The difficulty with this site is its mixed character. A nanobody has to settle over loops and strand edges where acidic side chains sit close to nonpolar ones, with a few basic groups and many small polar residues around them. Charge can pair here, but a charged group that gives up water without finding a good partner pays for it. The target is a MipA/OmpV family protein from Oxalobacteraceae, and the binder is a single-domain VHH. Every structure and every outcome below was computed, not measured at the bench.

Target sequence: MNKLLPFLLLPLCGVAVAEDSSVPMMPDGSRDMYVGVALASSTAAAAGETRPILLRPLLQVEWSNGIFVSASGVVGMNFSPSAGVEYGPLLADSNSRNPTDNHRLRGSHAIDGTLDAGGYFNYYLGDDARLTSRLIYDTSAHGLRSEVGVQKSWSGLAPHHTFSLSAGVSLASGSVMRERYEVSRAAGGPRDYTPSGGVTAVNVGANWNWALSSKWLLTSGGNVTRLGAEPAASPVVERRTFLNVYSGFAYRF

Starting nanobody: DVQLVESGGGLVHPGGSLRLSCAASGRTSDIYAMGWFRQAPGKDREFVAAIFWKRGRTYYADSVQGRFTISRDNDKNSVYLQMNSLKPEDTAVYYCAALDYFTLGKKEEEYDYWGRGTQVTVSS

This is the structural model for those sequences.
């Protein structure tokens, strides 16, 4: 659990590399799947406290009964019989964090990694855009967190290439916000800070898929994330705005 | 190395119906999407409809929305285009097309495999 903390201190996993594709992955009645690896880097990591480049698995599998699994630790099920709407339950893991992991975390709460239950709802706008949303009960903080986003994709400018742009907003209830960003002097922090619930972050991202063949996919992209005012005021935050980038390969079974 | 064979074209009166079929053979296990394009005499080839294997998502050109329905059979090697309320401007050669890679599937340039086409004529 602690090995994921530097990479996941920023709960902005709504725009994950392999999971942000709006293009259908598998034929109905198929167990076709994408499995691969990516290299990822963050400007938060460039601050000298984290590793500059991380190896990440790429996994996207969906079964004909609607069950899906991704490498970001999300398991869910699509209950919708319609192609234009996706919805159902999901389970997501959460990051763990200890105040001793980094000197900037002094006086903050310890966060236990948990398996959090929630639901999602996606709505397709025409053929090449979608609205995405999810609402998750944060077991550790006893509160709610949510993400809402939009994605638009373009293909056909060059054969076998697809580009996507995305934008999103993350929100958290007061208890989630406090668990992640509250600091106290009594616990050893540099000052007292108690955030309110609200917007956690906004983000914009881009992705480029290059289908090298019917079996091999190159995927590259990144996102820029800006924390909301409540997180940004916390002593635990070094950068309010940061960039993540990635590039990887996946094989289609 | 996917081969596509269209059938079901013909002559029909305005307001009539036709059902086109396209059978895929060869390396069909990797098909990602199939669709229909048409080309009227003297005009560029244009998109008509597409269906994705996963979740069965369908796309239609504005000119055929509500009149045409694309579907597939249970073995997923064939697609059908049900054309209702046909108009003289629907007269064209209709081509079946397929692609086998991760993409949106809305543009002609994305499709690598093509059938020979079938004539549809709508006239009084």
């Amino acid at each position: 659990m602690n090995k994921l903390l530097p990479f996941l201190l920023l709960p902005l996993c709504g725009v994950a590399v392999a999971e942000d594709s709006s293009v259908p992955m598998m034929p109905d009645g198929s167990r076709d799947m994408y499995v691969g690896v990516a290299l990822a880097s963050s400007t938060a990591a460039a601050a000298g406290e984290t590793r500059p480049i991380l190896l990440r698995p790429l996994l996207q599998v969906e079964w004909s009964n609607g069950i899906f699994v991704s490498a970001s630790g999300v398991v869910g099920m699509n209950f919708s019989p319609s192609a234009g709407v996706e919805y159902g339950p999901l389970l997501a893991d959460s990051n763990s964090r200890n105040p001793t992991d980094n000197h900037r975390l002094r006086g903050s709460h310890a966060i236990d990694g948990t398996l959090d239950a929630g639901g999602y709802f996606n709505y397709y706008l025409g053929d090449d855009a979608r609205l995405t949303s999810r609402l998750i009960y944060d077991t550790s903080a006893h509160g709610l967190r949510s993400e809402v986003g939009v994605q638009k994709s373009w293909s056909g400018l060059a054969p076998h290439h697809t580009f996507s742009l995305s934008a999103g907003v993350s929100l958290a209830s007061g208890s989630v916000m406090r668990e992640r960003y509250e600091v106290s002097r009594a616990a050893g922090g540099p000052r007292d800070y108690t955030p309110s619930g609200g917007v956690t972050a906004v983000n914009v991202g881009a992705n480029w898929n290059w289908a090298l063949s019917s079996k091999w996919l190159l995927t590259s992209g990144g996102n820029v994330t800006r924390l909301g005012a409540e997180p940004a005021a916390s002593p635990v935050v070094e950068r309010r705005t940061f960039l993540n980038v990635y590039s990887g390969f996946a094989y289609r079974f | 190395d996917v081969q596509l064979v269209e059938s079901g074209g013909g002559l029909v009166h305005p307001g009539g119906s036709l059902r086109l079929s396209c059978a895929a053979s060869g390396r069909t296990s990797d098909i990602y999407a199939m669709g229909w394009f048409r080309q009227a005499p003297g005009k560029d080839r244009e998109f008509v409809a597409a269906i994705f294997w996963k979740r069965g998502r369908t796309y239609y050109a504005d000119s055929v929305q509500g009149r045409f329905t694309i579907s597939r059979d249970n073995d997923k090697n064939s697609v059908y285009l049900q054309m209702n309320s046909l108009k003289p401007e629907d007269t064209a050669v209709y081509y079946c097309a397929a692609l086998d890679y991760f993409t949106l599937g809305k543009k002609e340039e994305e499709y690598d495999y093509w059938g020979r086409g079938t004539q549809v004529t709508v006239s009084s």

In the starting model, CDR2 lay along the acidic part of the site. The binder's K54 and R55 paired with the target's E62, and R55 also reached E86. CDR1 placed D30 beside the target's S214 and K215. The long CDR3 covered the middle, with Y101 against H160 and A211, T103 bonded to T162, and D112 bonded to H160. The variants were tried one at a time, each on the best design so far.

The first variant was D100G, in CDR3, and it came out far behind in the prediction, so the start was kept. D100 had packed on the target's S214, near R252. With glycine, the model no longer settled on a trustworthy placement, so there are no new contacts to compare. A likely reason is the loss of the acidic side chain, since glycine offers neither charge nor bulk.

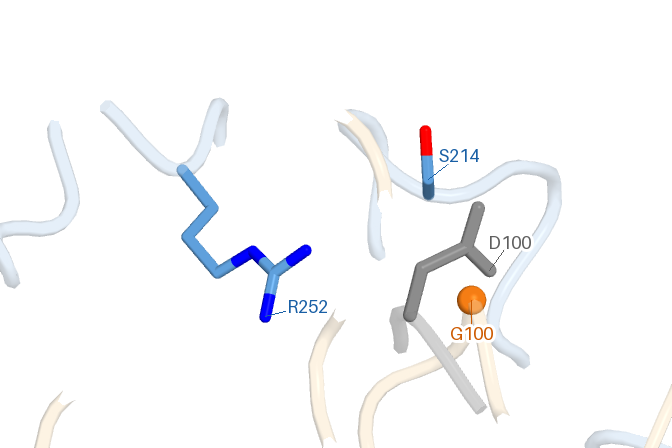
Close-up of D100G, with the old side chain in gray, the new one in orange and the target's S214 and R252 in blue. The close-ups each come from a single predicted structure, whose polar contacts are dashed; a bond that most other predictions lack is treated as absent in the text.

Next came Y101P, one position along in CDR3. It too is expected to reduce affinity by a large margin, and the start remained the best design so far. Y101 had packed its ring on the target's H160 and A211. Proline left no reliable pose to examine. It has no aromatic ring, which probably matters beside a histidine and an alanine.

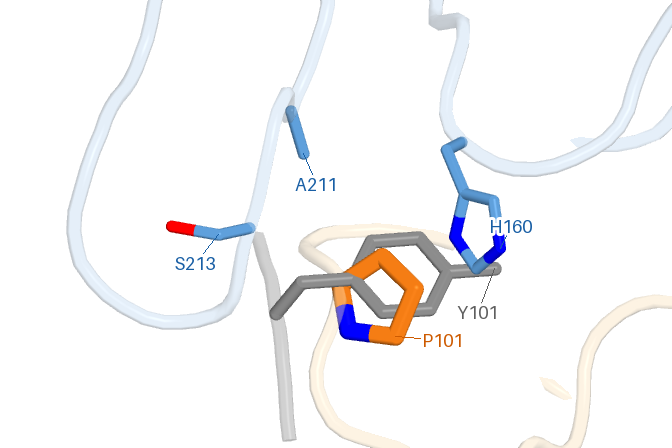
Close-up of Y101P with the target's H160, A211 and S213.

K54I, in CDR2, came out ahead in the prediction and became the best design so far. K54 had formed a salt bridge with the target's E62, packed on M26 and shared a backbone-to-backbone hydrogen bond with it. I54 gave all of that up and packed on R31, D32 and E62 instead. The pose moved as well: the binder's R55 now packed on S64 and G66, and D112 on H160, while L104 let go of W154. One inference is that the lysine's salt bridge did not repay the cost of burying its charge, a cost isoleucine avoids.

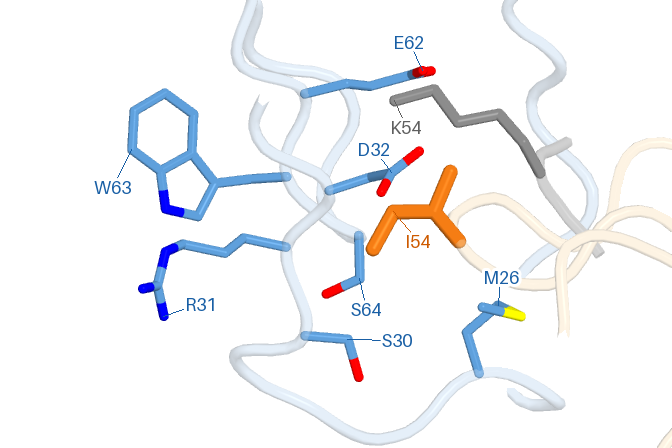
Close-up of K54I with the target's M26, S30, R31, D32, E62, W63 and S64.

With I54 in place, Y101N returned to the CDR3 tyrosine, and it fell far behind in the prediction. The design with I54 was kept. The tyrosine's packing on the target's H160 and A211 was again what stood to be lost, and again no dependable pose came back. Asparagine is polar but small and not aromatic, so the result fits the same inference as proline: the ring seems to be what this spot uses.

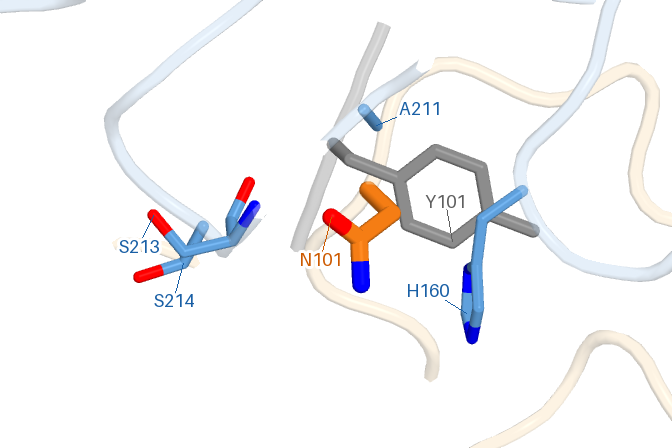
Close-up of Y101N with the target's H160, A211, S213 and S214.

Y32R, in CDR1, made no real difference to the predicted ranking and was not carried forward. The binder's Y32 had only grazed the target's D32, Y34 and R252. R32 did much more on paper, with a salt bridge to D32, a hydrogen bond to Y34 and packing on R252. It also put two positive charges near each other, its own and that of R252, which may have offset the gain. As the pose shifted, F102 picked up N209 and L217, while the backbone of D100 lost its hydrogen bond to R252.

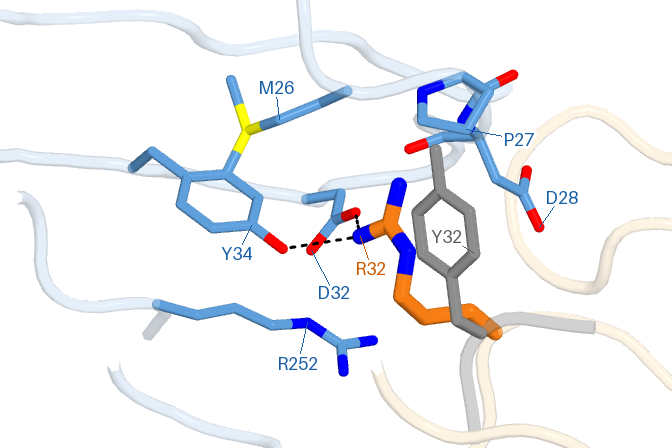
Close-up of Y32R with the target's M26, P27, D28, D32, Y34 and R252.

The variant T103L, in CDR3, is expected to reduce affinity sharply, so the best design so far stood. T103 had made a hydrogen bond to the target's T162. Leucine cannot make one through its side chain, and it is bulkier; either could be to blame. No confident model emerged to say which.

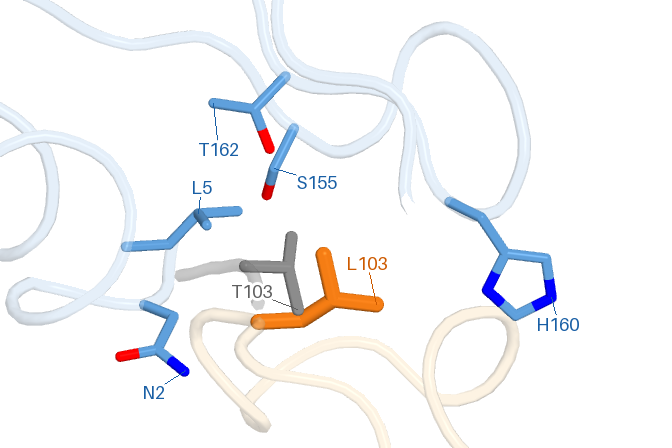
Close-up of T103L with the target's N2, L5, S155, H160 and T162.

T58A, in CDR2, came out level with the best design so far, which was retained. T58 had scarcely met the target's A83, and A58 had no steady contact at all, so little was at stake at the position itself. Around it, the binder's R55 swapped its packing on S64 and G66 for a salt bridge with E62, and T103 lost its hydrogen bond to T162. That last loss, at no predicted cost, suggests that the missing bond alone may not explain the T103L result.

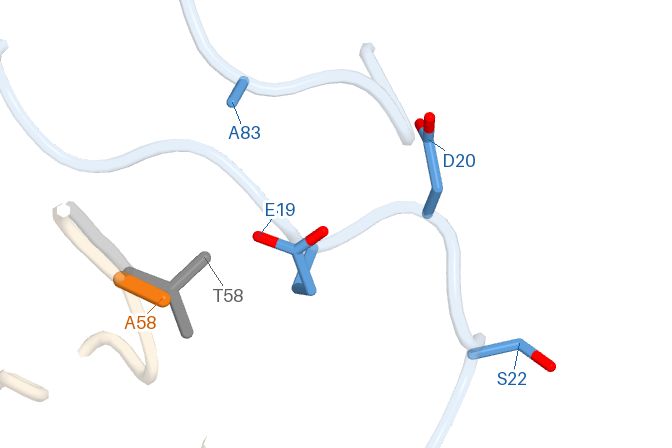
Close-up of T58A with the target's E19, D20, S22 and A83.

K106N, in CDR3, was also predicted to be about even, and K106 stayed. The lysine had bonded to the backbone of the target's D127, packed on that residue and formed a salt bridge with it. N106 kept the backbone bond and the packing, and replaced the salt bridge with an uncharged hydrogen bond to D127. Polarity without charge was apparently enough here. F102 also gained packing on L10.

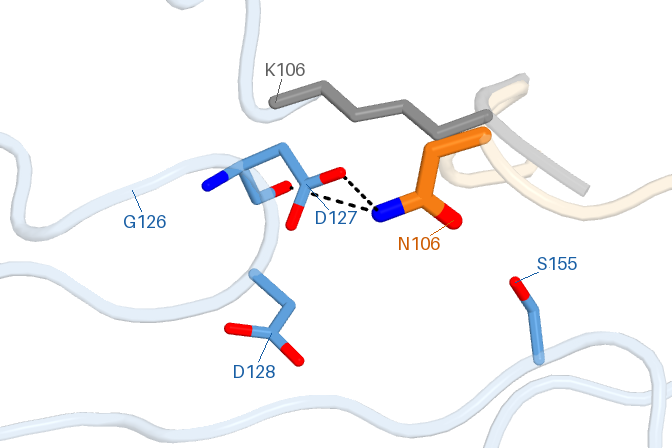
Close-up of K106N with the target's G126, D127, D128 and S155.

T58I put a larger, greasier side chain at the same CDR2 position as T58A, and again the prediction hardly moved; the best design so far was unchanged. I58 found no steady contact, where T58 had only brushed A83. Elsewhere the model lost R55's packing on S64, R57's salt bridge with E86 and T103's hydrogen bond to T162. Small or large, the side chain at 58 seems to have little to work with on the target.

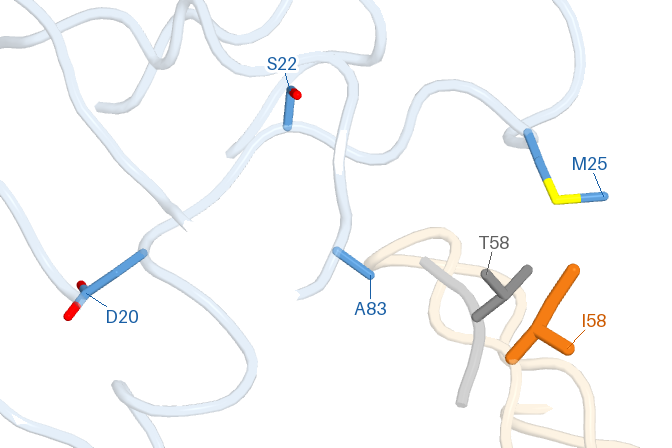
Close-up of T58I with the target's D20, S22, M25 and A83.

D100L went back to the CDR3 aspartate and landed far behind in the prediction, so D100 was kept. The aspartate had packed on the target's S214, and its backbone had bonded to R252. L100 barely met either residue. The pose shifted, gaining packing from Y101 on S213, F102 on N209 and L104 on W154, but losing R55's packing on S64, R57's salt bridge with E86 and E110's packing on S155. Leucine has bulk but no charge, so together with the glycine result this points to the acidic group as the likely need.

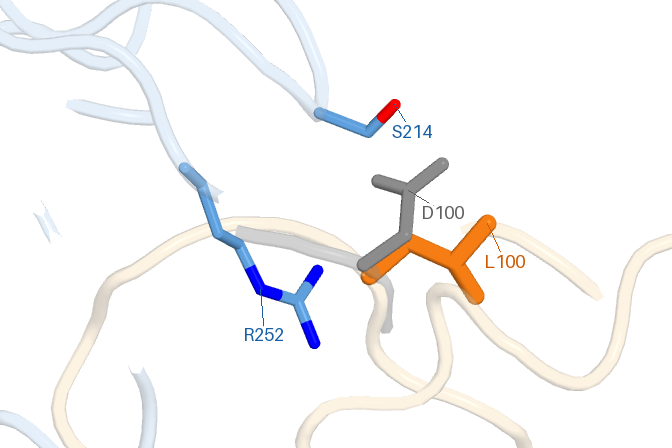
Close-up of D100L with the target's S214 and R252.

For R55S, in CDR2, the prediction showed no meaningful change, and R55 remained. The arginine had bonded to the backbone of the target's S64 and N78 and packed on S64 and G66. S55 merely skimmed E19, D20 and E62. Losing so many contacts without a predicted penalty is surprising. F102 gained packing on L217 as the pose moved, but the contacts do not really settle why the result was even.

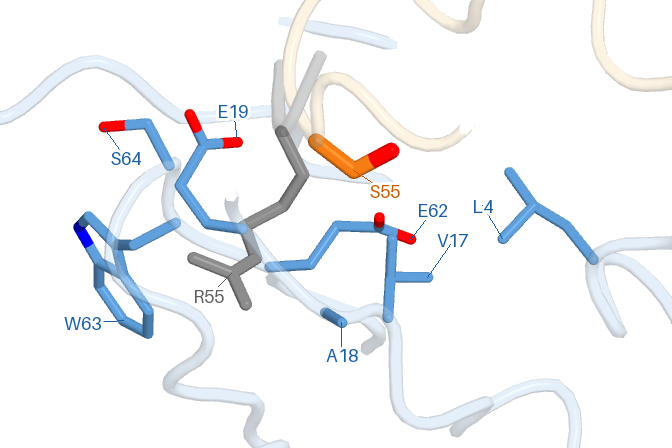
Close-up of R55S with the target's L4, V17, A18, E19, E62, W63 and S64.

D112Y, at the far end of CDR3, came out behind in the prediction, though not as drastically as the edits at 100, 101 and 103, and it was dropped. The aspartate had bonded to and packed on the target's H160, and the tyrosine did both as well, so the local contacts do not explain the drop. The pose shifted, and D30 lost its hydrogen bond to S214 while R55 lost its packing on S64 and G66. The larger side chain may have pushed the binder off its earlier placement.

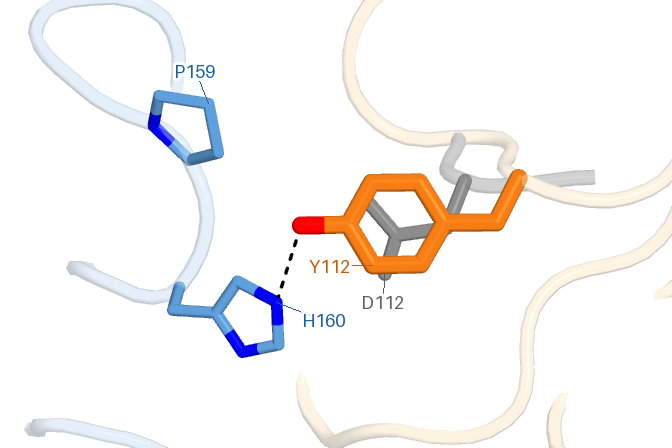
Close-up of D112Y with the target's P159 and H160.

G56A, in CDR2, was another even result, and the best design so far kept its glycine. G56 had no steady contact with the target, and A56 only just touched M25. R55 lost its packing on S64 as the pose adjusted. One extra methyl group probably changes too little here to matter.

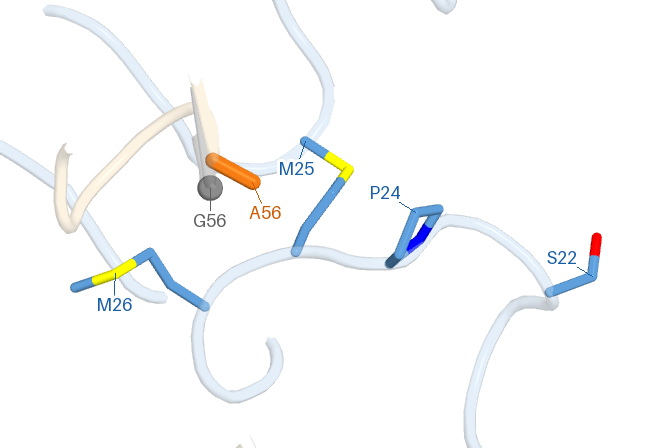
Close-up of G56A with the target's S22, P24, M25 and M26.

F102Y, in CDR3, is expected to enhance affinity, and it replaced the best design so far. F102 had packed on the target's Y34. Y102 kept that contact, added packing on A16 and made a hydrogen bond to Q60. The shifted pose also brought F52 onto A83 and gave T58 backbone-to-backbone bonds with P81 and A83, at the price of L104's packing on S155 and K106's salt bridge with D127. The simplest inference is that tyrosine keeps the aromatic ring and adds a hydroxyl that can satisfy a polar neighbor.

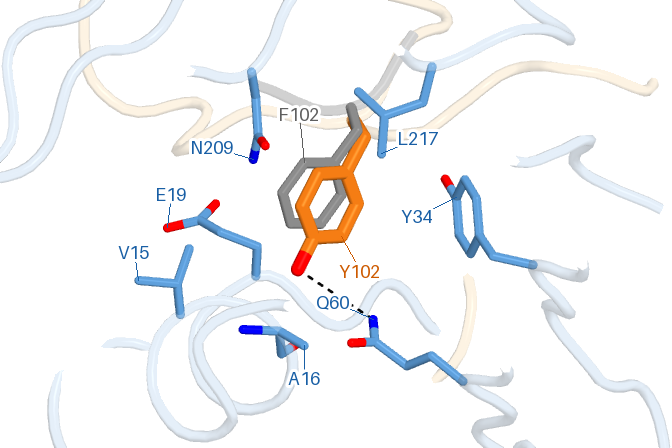
Close-up of F102Y with the target's V15, A16, E19, Y34, Q60, N209 and L217.

The overall best design is therefore the starting nanobody with K54I/F102Y, and it is predicted to bind better than the start.

Final nanobody: DVQLVESGGGLVHPGGSLRLSCAASGRTSDIYAMGWFRQAPGKDREFVAAIFWIRGRTYYADSVQGRFTISRDNDKNSVYLQMNSLKPEDTAVYYCAALDYYTLGKKEEEYDYWGRGTQVTVSS

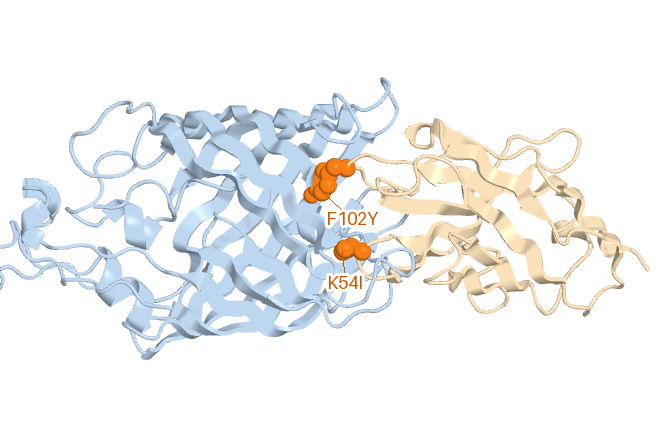
The whole final complex, with the target in pale blue, the binder in pale orange and the side chains that differ from the start as orange spheres.

What the predictions favor for this target is a CDR3 that keeps its key side chains and a CDR2 that does not rely on charge alone. At 100, keep the aspartate near S214 and R252, since neither glycine nor leucine stood in for it. At 101, keep an aromatic ring for H160 and A211, and avoid proline or a small polar residue. At 102, an aromatic ring with a hydroxyl suits Y34 and Q60. At 103, threonine is the safe choice and leucine is not, though the cause is unsettled. At 112, aspartate was preferred to tyrosine beside H160. At 54, isoleucine was favored over lysine, even next to acidic E62; other nonpolar side chains there are untested. Positions 32, 55, 56, 58 and 106 tolerated the edits tried, so they offer room to adjust other properties. In the final model, D30 with K215 and R57 with E86 still supply charge pairing, but neither residue was varied, so their importance remains an open question.